The target is a bacterial YcfA-like protein: MWYYNFVTKRQKRLEKVRNNPKNVRFEELDQLLLEFGFKRRQPRSGSSHFIYIRGQLRLTIPMNRPHLREVYVKSVVKLLDEIENE

The starting binder is a nanobody: QVQLQESGGGLVMTGGSLRLSCAVSGRTSSLQDMAWFRQAPGKEREFVSGMLLRVGTAYSADSVKDRFTISRDKTKNTVYLQMNSLKPEDTAVYYCAAAKTWNLRDDIKPEDFDYWGQGTQVTVSS

Co-folded model of the target and the binder:
Amino acid sequence: MWYYNFVTKRQKRLEKVRNNPKNVRFEELDQLLLEFGFKRRQPRSGSSHFIYIRGQLRLTIPMNRPHLREVYVKSVVKLLDEIENE
Amino acid sequence: QVQLQESGGGLVMTGGSLRLSCAVSGRTSSLQDMAWFRQAPGKEREFVSGMLLRVGTAYSADSVKDRFTISRDKTKNTVYLQMNSLKPEDTAVYYCAAAKTWNLRDDIKPEDFDYWGQGTQVTVSS
């Protein structure tokens, strides 16, 4: 079923990111946030970052690095874990 | 509206400690990030330490990460900055700031924050 398969795929992506936080590309984190229901927005044309919005949650992720810093990745994983417990 | 009120500044000798407080009031449920900035005379306001409120993760500028610790008391809507091993170069007005957006950036700028306190003076003497 679509819903069941979607949740399983999202969980697999989250575990992949959790297990290898040093080598997470922007595109991988972007996809994960979208799968958790964030809406992506670029604040203006040519901006070096995207804004992700889910209810009251708002976060900004830079696009100007090949890999995201480990501390950012770990913090996002912690945020997504808390969303799942809600 | 969100209001921020700093306290705990003062005069301290080199090597001493201070604890700053930032009381947060108003419509606080939209806040994602809180931080301390400082501004020495003739210099730009610079990032010191911050906390991602939802998850409680602290992050600090390299220059202070071994000496300064940010924390919070959720029950009082208060964020703290514990400053240890103070040096004369830590002399500045310290500002509390809050943001509605969690900014995952290498360089944290004052423009990333939506609300500001009035500041509290910290003076470290030799």

The site spans a strand surface of the target (H49 and L57 to P62), a helical face (including Y72, S75, K78, L79 and E82) and nearby loops. The binder's CDR3 pairs backbone to backbone with target R58 and T60, while CDR2 lies against the helix. Numbering runs sequentially along each chain, without an antibody scheme. Every structure, and every gain, loss or tie, is computed rather than measured. Each round mutates the incumbent, the best binder so far.

What does R105Y, in CDR3, do to the starting design?

Prediction: Affinity is essentially unchanged. The arginine's backbone hydrogen-bonds to target Y72. Tyrosine keeps that bond, packs against target H49 and T60 and hydrogen-bonds to H49, yet these additions bring no clear gain.

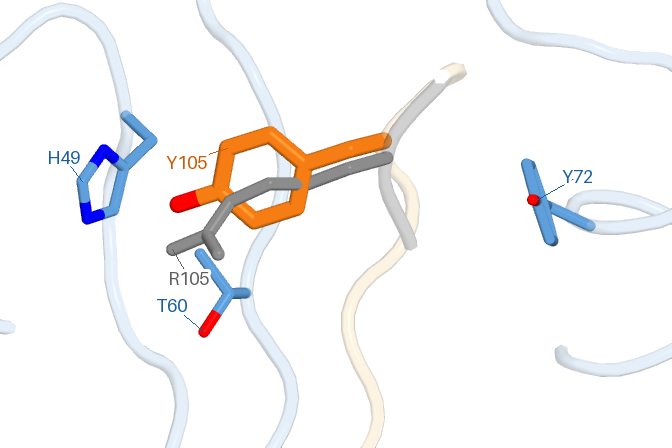
R105Y beside target H49, T60 and Y72, with the old side chain gray, the new one orange and target residues blue. Dashes in these pictures mark polar contacts in a single prediction; the text follows the consensus of the predictions, so the two can differ.

How does the binder fare with L52E, K100T, L104Y and D106N?

Prediction: It ranks far worse, with no reliable pose. In the incumbent, L104 packs against target I61 and Y72, D106 forms salt bridges with target R65 and R69, and L52 and K100 only graze the surface. Losing the aspartate's charge or crowding position 104 could hurt, but the causes cannot be separated.

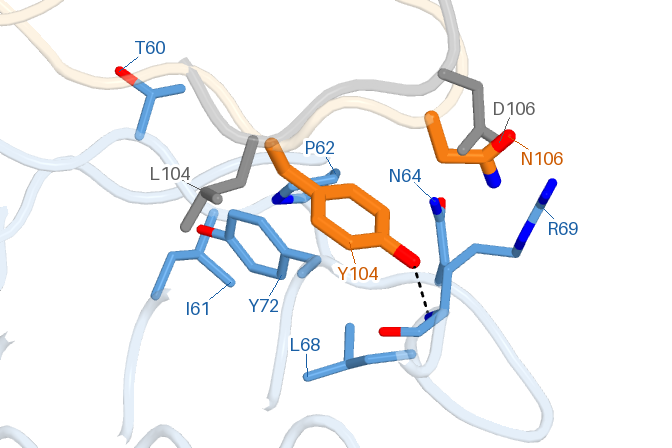
L104Y and D106N near target T60, I61, R69 and Y72.

What happens with V55K alone, in CDR2?

Prediction: The modelled interface deteriorates sharply, leaving no dependable pose. Valine packs against target K78 and L79, and its backbone hydrogen-bonds to K78. Lysine probably suits this spot poorly because it replaces a compact nonpolar group with a positive charge beside another lysine.

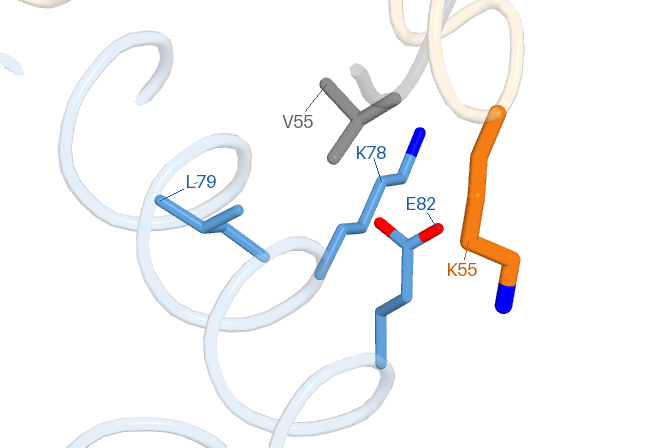
V55K with target K78, L79 and E82.

What about Q32Y, V55Q, T101Q and W102R together?

Prediction: Expected affinity is far lower, and the binder cannot be placed with confidence. Binder Q32 hydrogen-bonded to the backbone of target Q56, and T101 contacted target R58 and L59. V55 and W102 supplied nonpolar packing, so making both polar is a plausible cause, though neither change is isolated.

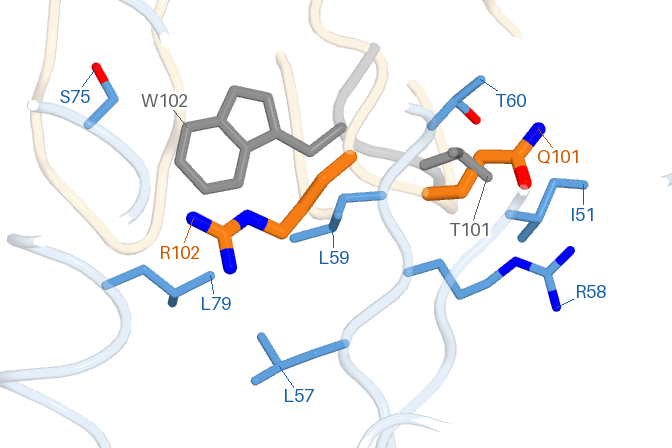
W102R and T101Q, overlaid on the incumbent's pose, near target R58, L59 and S75.

Where do R54G, V55L, T57K and R105Y leave the design?

Prediction: The variant ranks far worse and has no trustworthy pose. Glycine removes R54's salt bridges to target E82 and E86 and its packing on L79, while T57K puts a positive charge near target K78. Since R105Y was neutral alone, suspicion falls on the CDR2 mutations as a group.

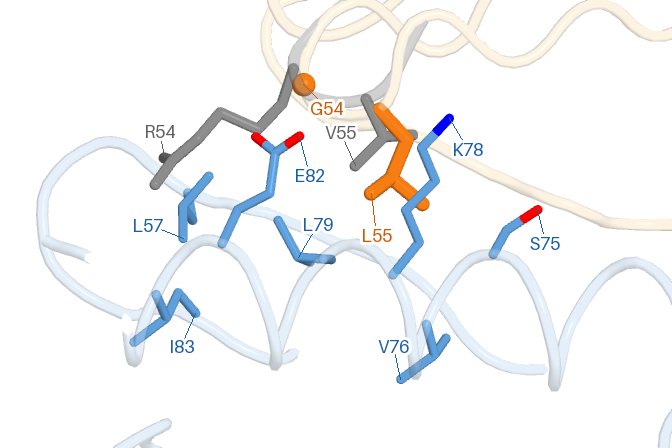
V55L and R54G, overlaid on the incumbent's pose, near target K78, L79 and E82.

What follows from S29R, Q32D, L104T and R105A?

Prediction: The set is expected to reduce affinity greatly, and the binding mode becomes uncertain. Threonine offers less nonpolar surface than L104 presented to target I61 and Y72, and aspartate cannot donate Q32's hydrogen bond to the backbone of target Q56. Either could contribute, as could the other mutations.

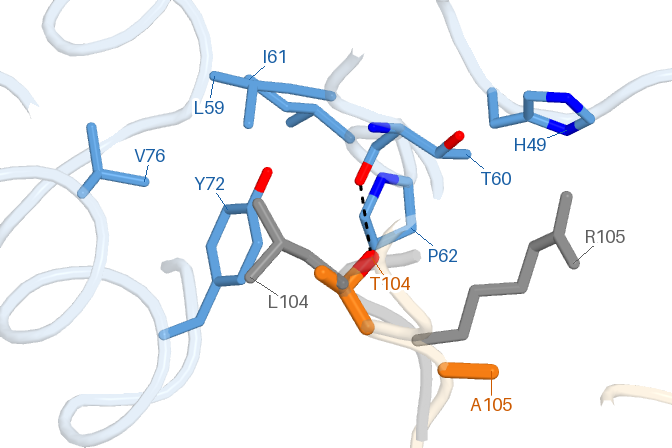
L104T and R105A near target T60, I61 and Y72.

How does W102S, in CDR3, compare with the incumbent?

Prediction: It ranks worse, without a convincing pose. Tryptophan packs against target L59 and S75 while its backbone pairs with R58 and T60. Serine could make the same backbone bonds in principle, so the large ring probably helps hold that pairing in place.

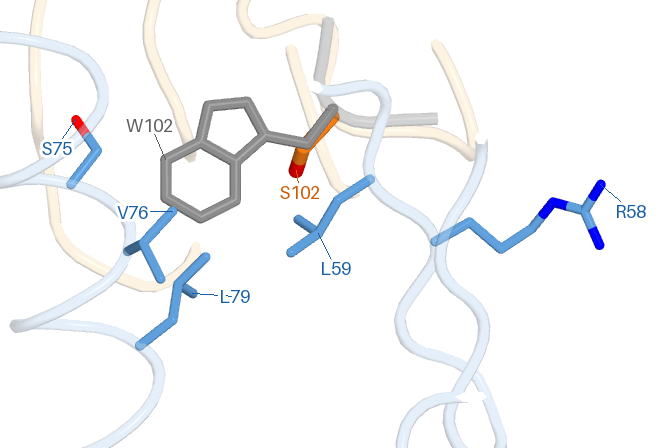
W102S with target R58, L59, S75 and L79.

What is the effect of R105W?

Prediction: The ranking stays about level. Tryptophan retains the backbone bond to target Y72 and adds packing against H49, T60 and P62. As with tyrosine, there is room for a ring but no evident reward, and the starting design remains the incumbent.

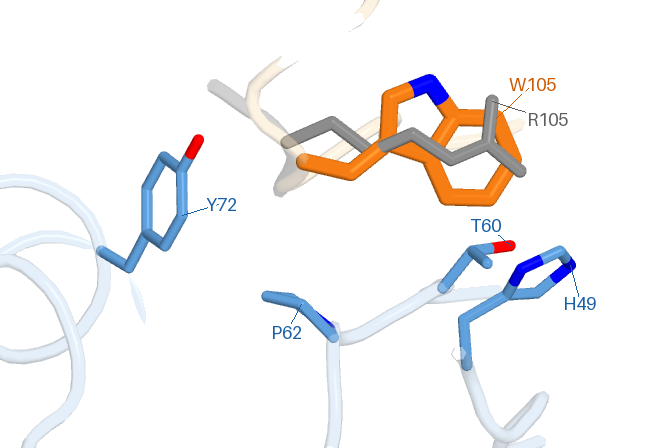
R105W with target H49, T60, P62 and Y72.

What comes of T101N, also in CDR3?

Prediction: The modelled interface improves, and this variant becomes the incumbent. Threonine hydrogen-bonded to target R58 and packed on R58 and L59. Asparagine keeps only the R58 packing, and binder N103 loses its hydrogen bond to target T60. These contacts do not explain the gain.

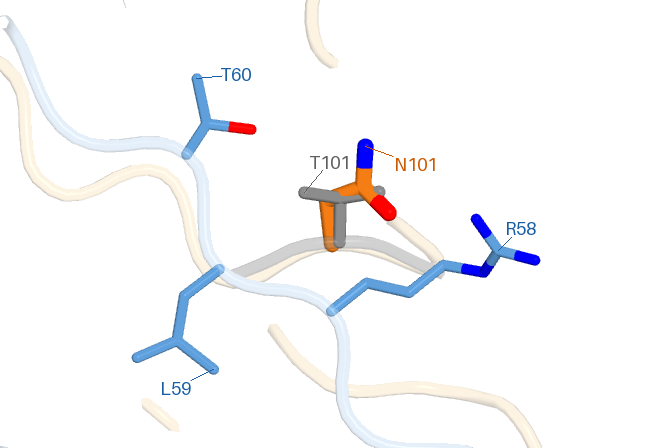
T101N with target R58, L59 and T60.

With N101 in place, what does R105Y do?

Prediction: This time predicted affinity is lower. Tyrosine preserves the backbone bond to target Y72 and packs against T60 and P62, but lacks the H49 contacts it made earlier. Its fit may depend on the rest of the loop.

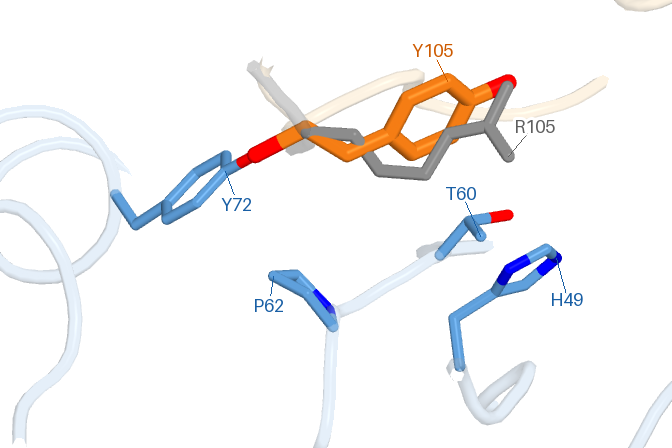
R105Y with target H49, T60, P62 and Y72.

How do L52D, R54E, V55A and L104E play out?

Prediction: The modelled interface deteriorates severely, and no credible pose emerges. R54E puts a negative charge where arginine paired with target E82 and E86, and L104E puts another where leucine packed on I61 and Y72. Alanine also trims V55's packing surface. Repulsion and lost nonpolar contact are likely, but their shares are unknown.

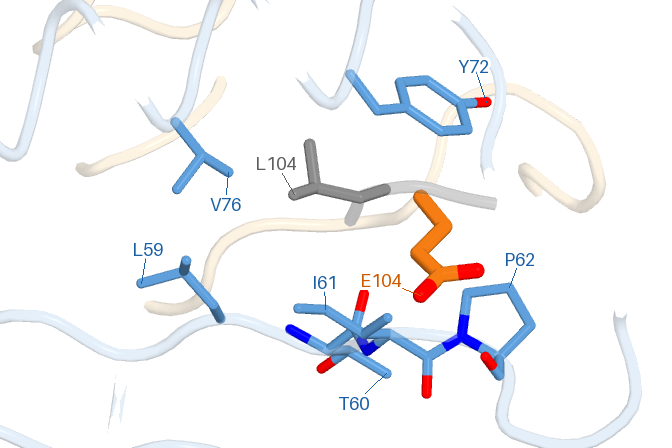
L104E, overlaid on the incumbent's pose, near target L59, I61, Y72 and V76.

What does L104F do by itself?

Prediction: It ranks worse. Phenylalanine keeps leucine's backbone pairing with target T60 and its packing on I61 and Y72, and also reaches V76. However, binder R105 loses its backbone bond to Y72, suggesting that the larger ring shifts the loop.

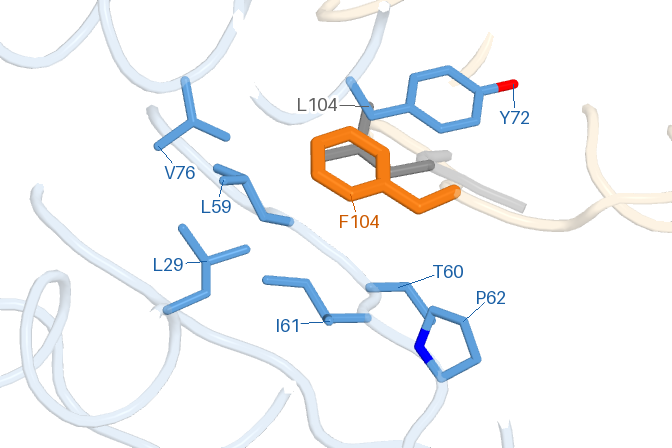
L104F with target L59, I61, Y72 and V76.

What happens when S29R, L52P, N103G and R105K are combined?

Prediction: Affinity is expected to be far lower, and the pose is unresolved. Binder S29 had no stable contact, L52 and N103 only brushed the target, and R105 bonded through its backbone. Lost side-chain contacts explain little, but proline and glycine may disturb the loops' shapes.

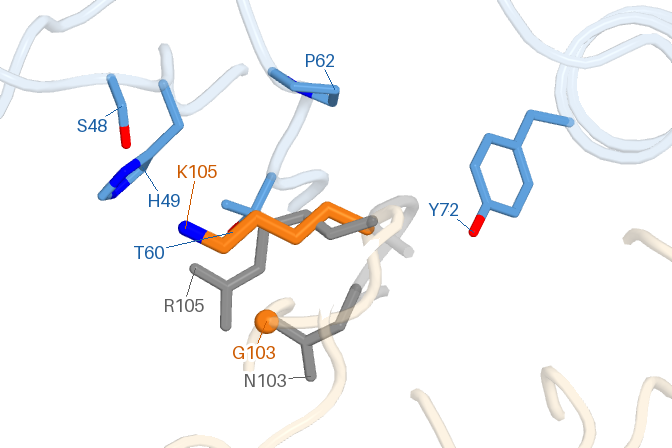
R105K and N103G, overlaid on the incumbent's pose, near target H49, T60 and Y72.

How does the design respond to L104N?

Prediction: The mutation is expected to reduce affinity. Asparagine keeps leucine's main contacts and adds hydrogen bonds to target S75 and the backbone of Y72. Elsewhere, binder D62 gains a salt bridge to target R69 and binder D107 a hydrogen bond to target S48, while binder T57 loses its bond to S75. The new bonds may not repay the cost of taking an amide out of water into a largely nonpolar pocket.

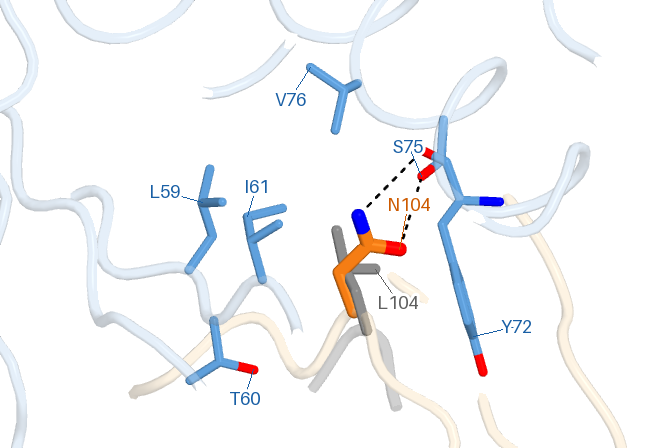
L104N with target I61, Y72, S75 and V76.

What about L52F, in CDR2?

Prediction: Affinity is modelled as higher, and L52F joins T101N in the incumbent. Leucine only skimmed target S75, whereas phenylalanine packs against both S75 and Y72. The ring appears to fill unused space along the helix.

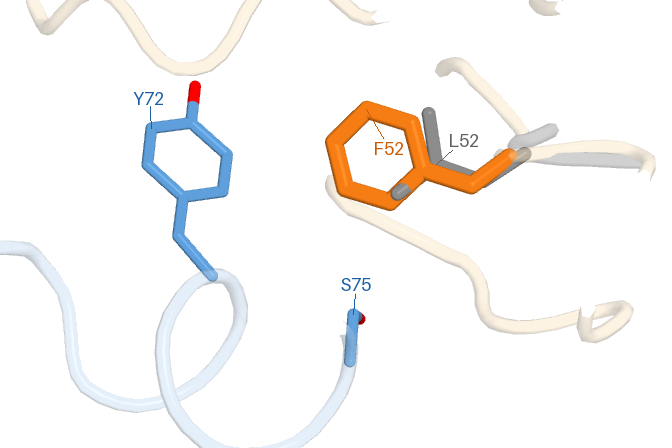
L52F with target Y72 and S75.

What do S30G, N101K, L104F and R105Y do together?

Prediction: The variant ranks better and becomes the incumbent. Position 30 makes no lasting contact before or after. N101, which in the L52F model hydrogen-bonds to target R58 and T60, gives way to a lysine that simply packs on R58. F104 adds target V76 to leucine's contacts with L59, I61 and Y72. Y105 gains packing on target H49 and P62 and a hydrogen bond to H49, and the backbone bond to Y72 survives. L104F and R105Y each ranked worse alone on the previous incumbent, so context seems to matter, and no single mutation can take the credit.

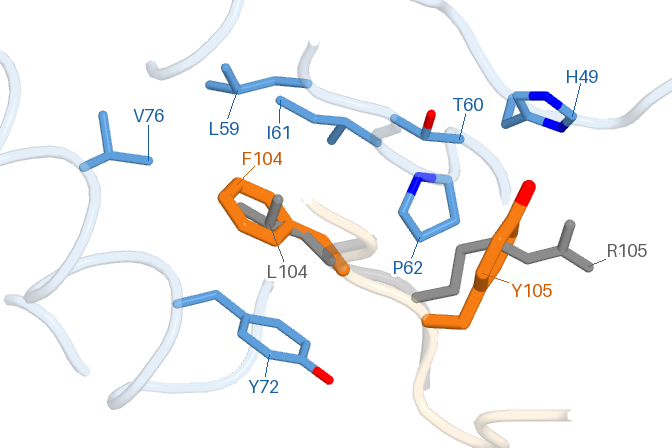
L104F and R105Y near target H49, I61, P62, Y72 and V76.

This design, carrying S30G, L52F, T101K, L104F and R105Y, is the best overall. It ranks far better than the start and has a confidently modelled interface: QVQLQESGGGLVMTGGSLRLSCAVSGRTSGLQDMAWFRQAPGKEREFVSGMFLRVGTAYSADSVKDRFTISRDKTKNTVYLQMNSLKPEDTAVYYCAAAKKWNFYDDIKPEDFDYWGQGTQVTVSS

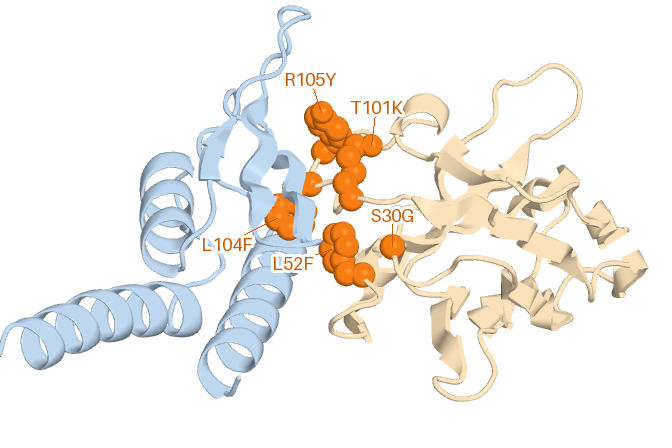
The final complex, with the target pale blue, the binder pale orange and side chains that differ from the start as orange spheres.

For this target, the predictions favor a CDR3 whose backbone pairs with target R58 and T60 through binder positions 102 and 104. Position 102 calls for a large ring against target L59, S75 and L79. Position 104 suits a nonpolar side chain against target I61 and Y72: leucine, or phenylalanine in the right company. Tyrosine at 105 can cover target H49, T60 and P62, though it never helped alone, and position 101 accepts different polar side chains.

Along the helix, the predictions favor an aromatic ring at binder position 52 and a compact nonpolar residue at 55. The best design also keeps binder R54 facing target E82 and E86, and binder D106 facing target R65, although neither was mutated alone. The computed results argue against lysine at 55, a small polar residue at 102, and trading nonpolar packing at 104 for extra hydrogen bonds.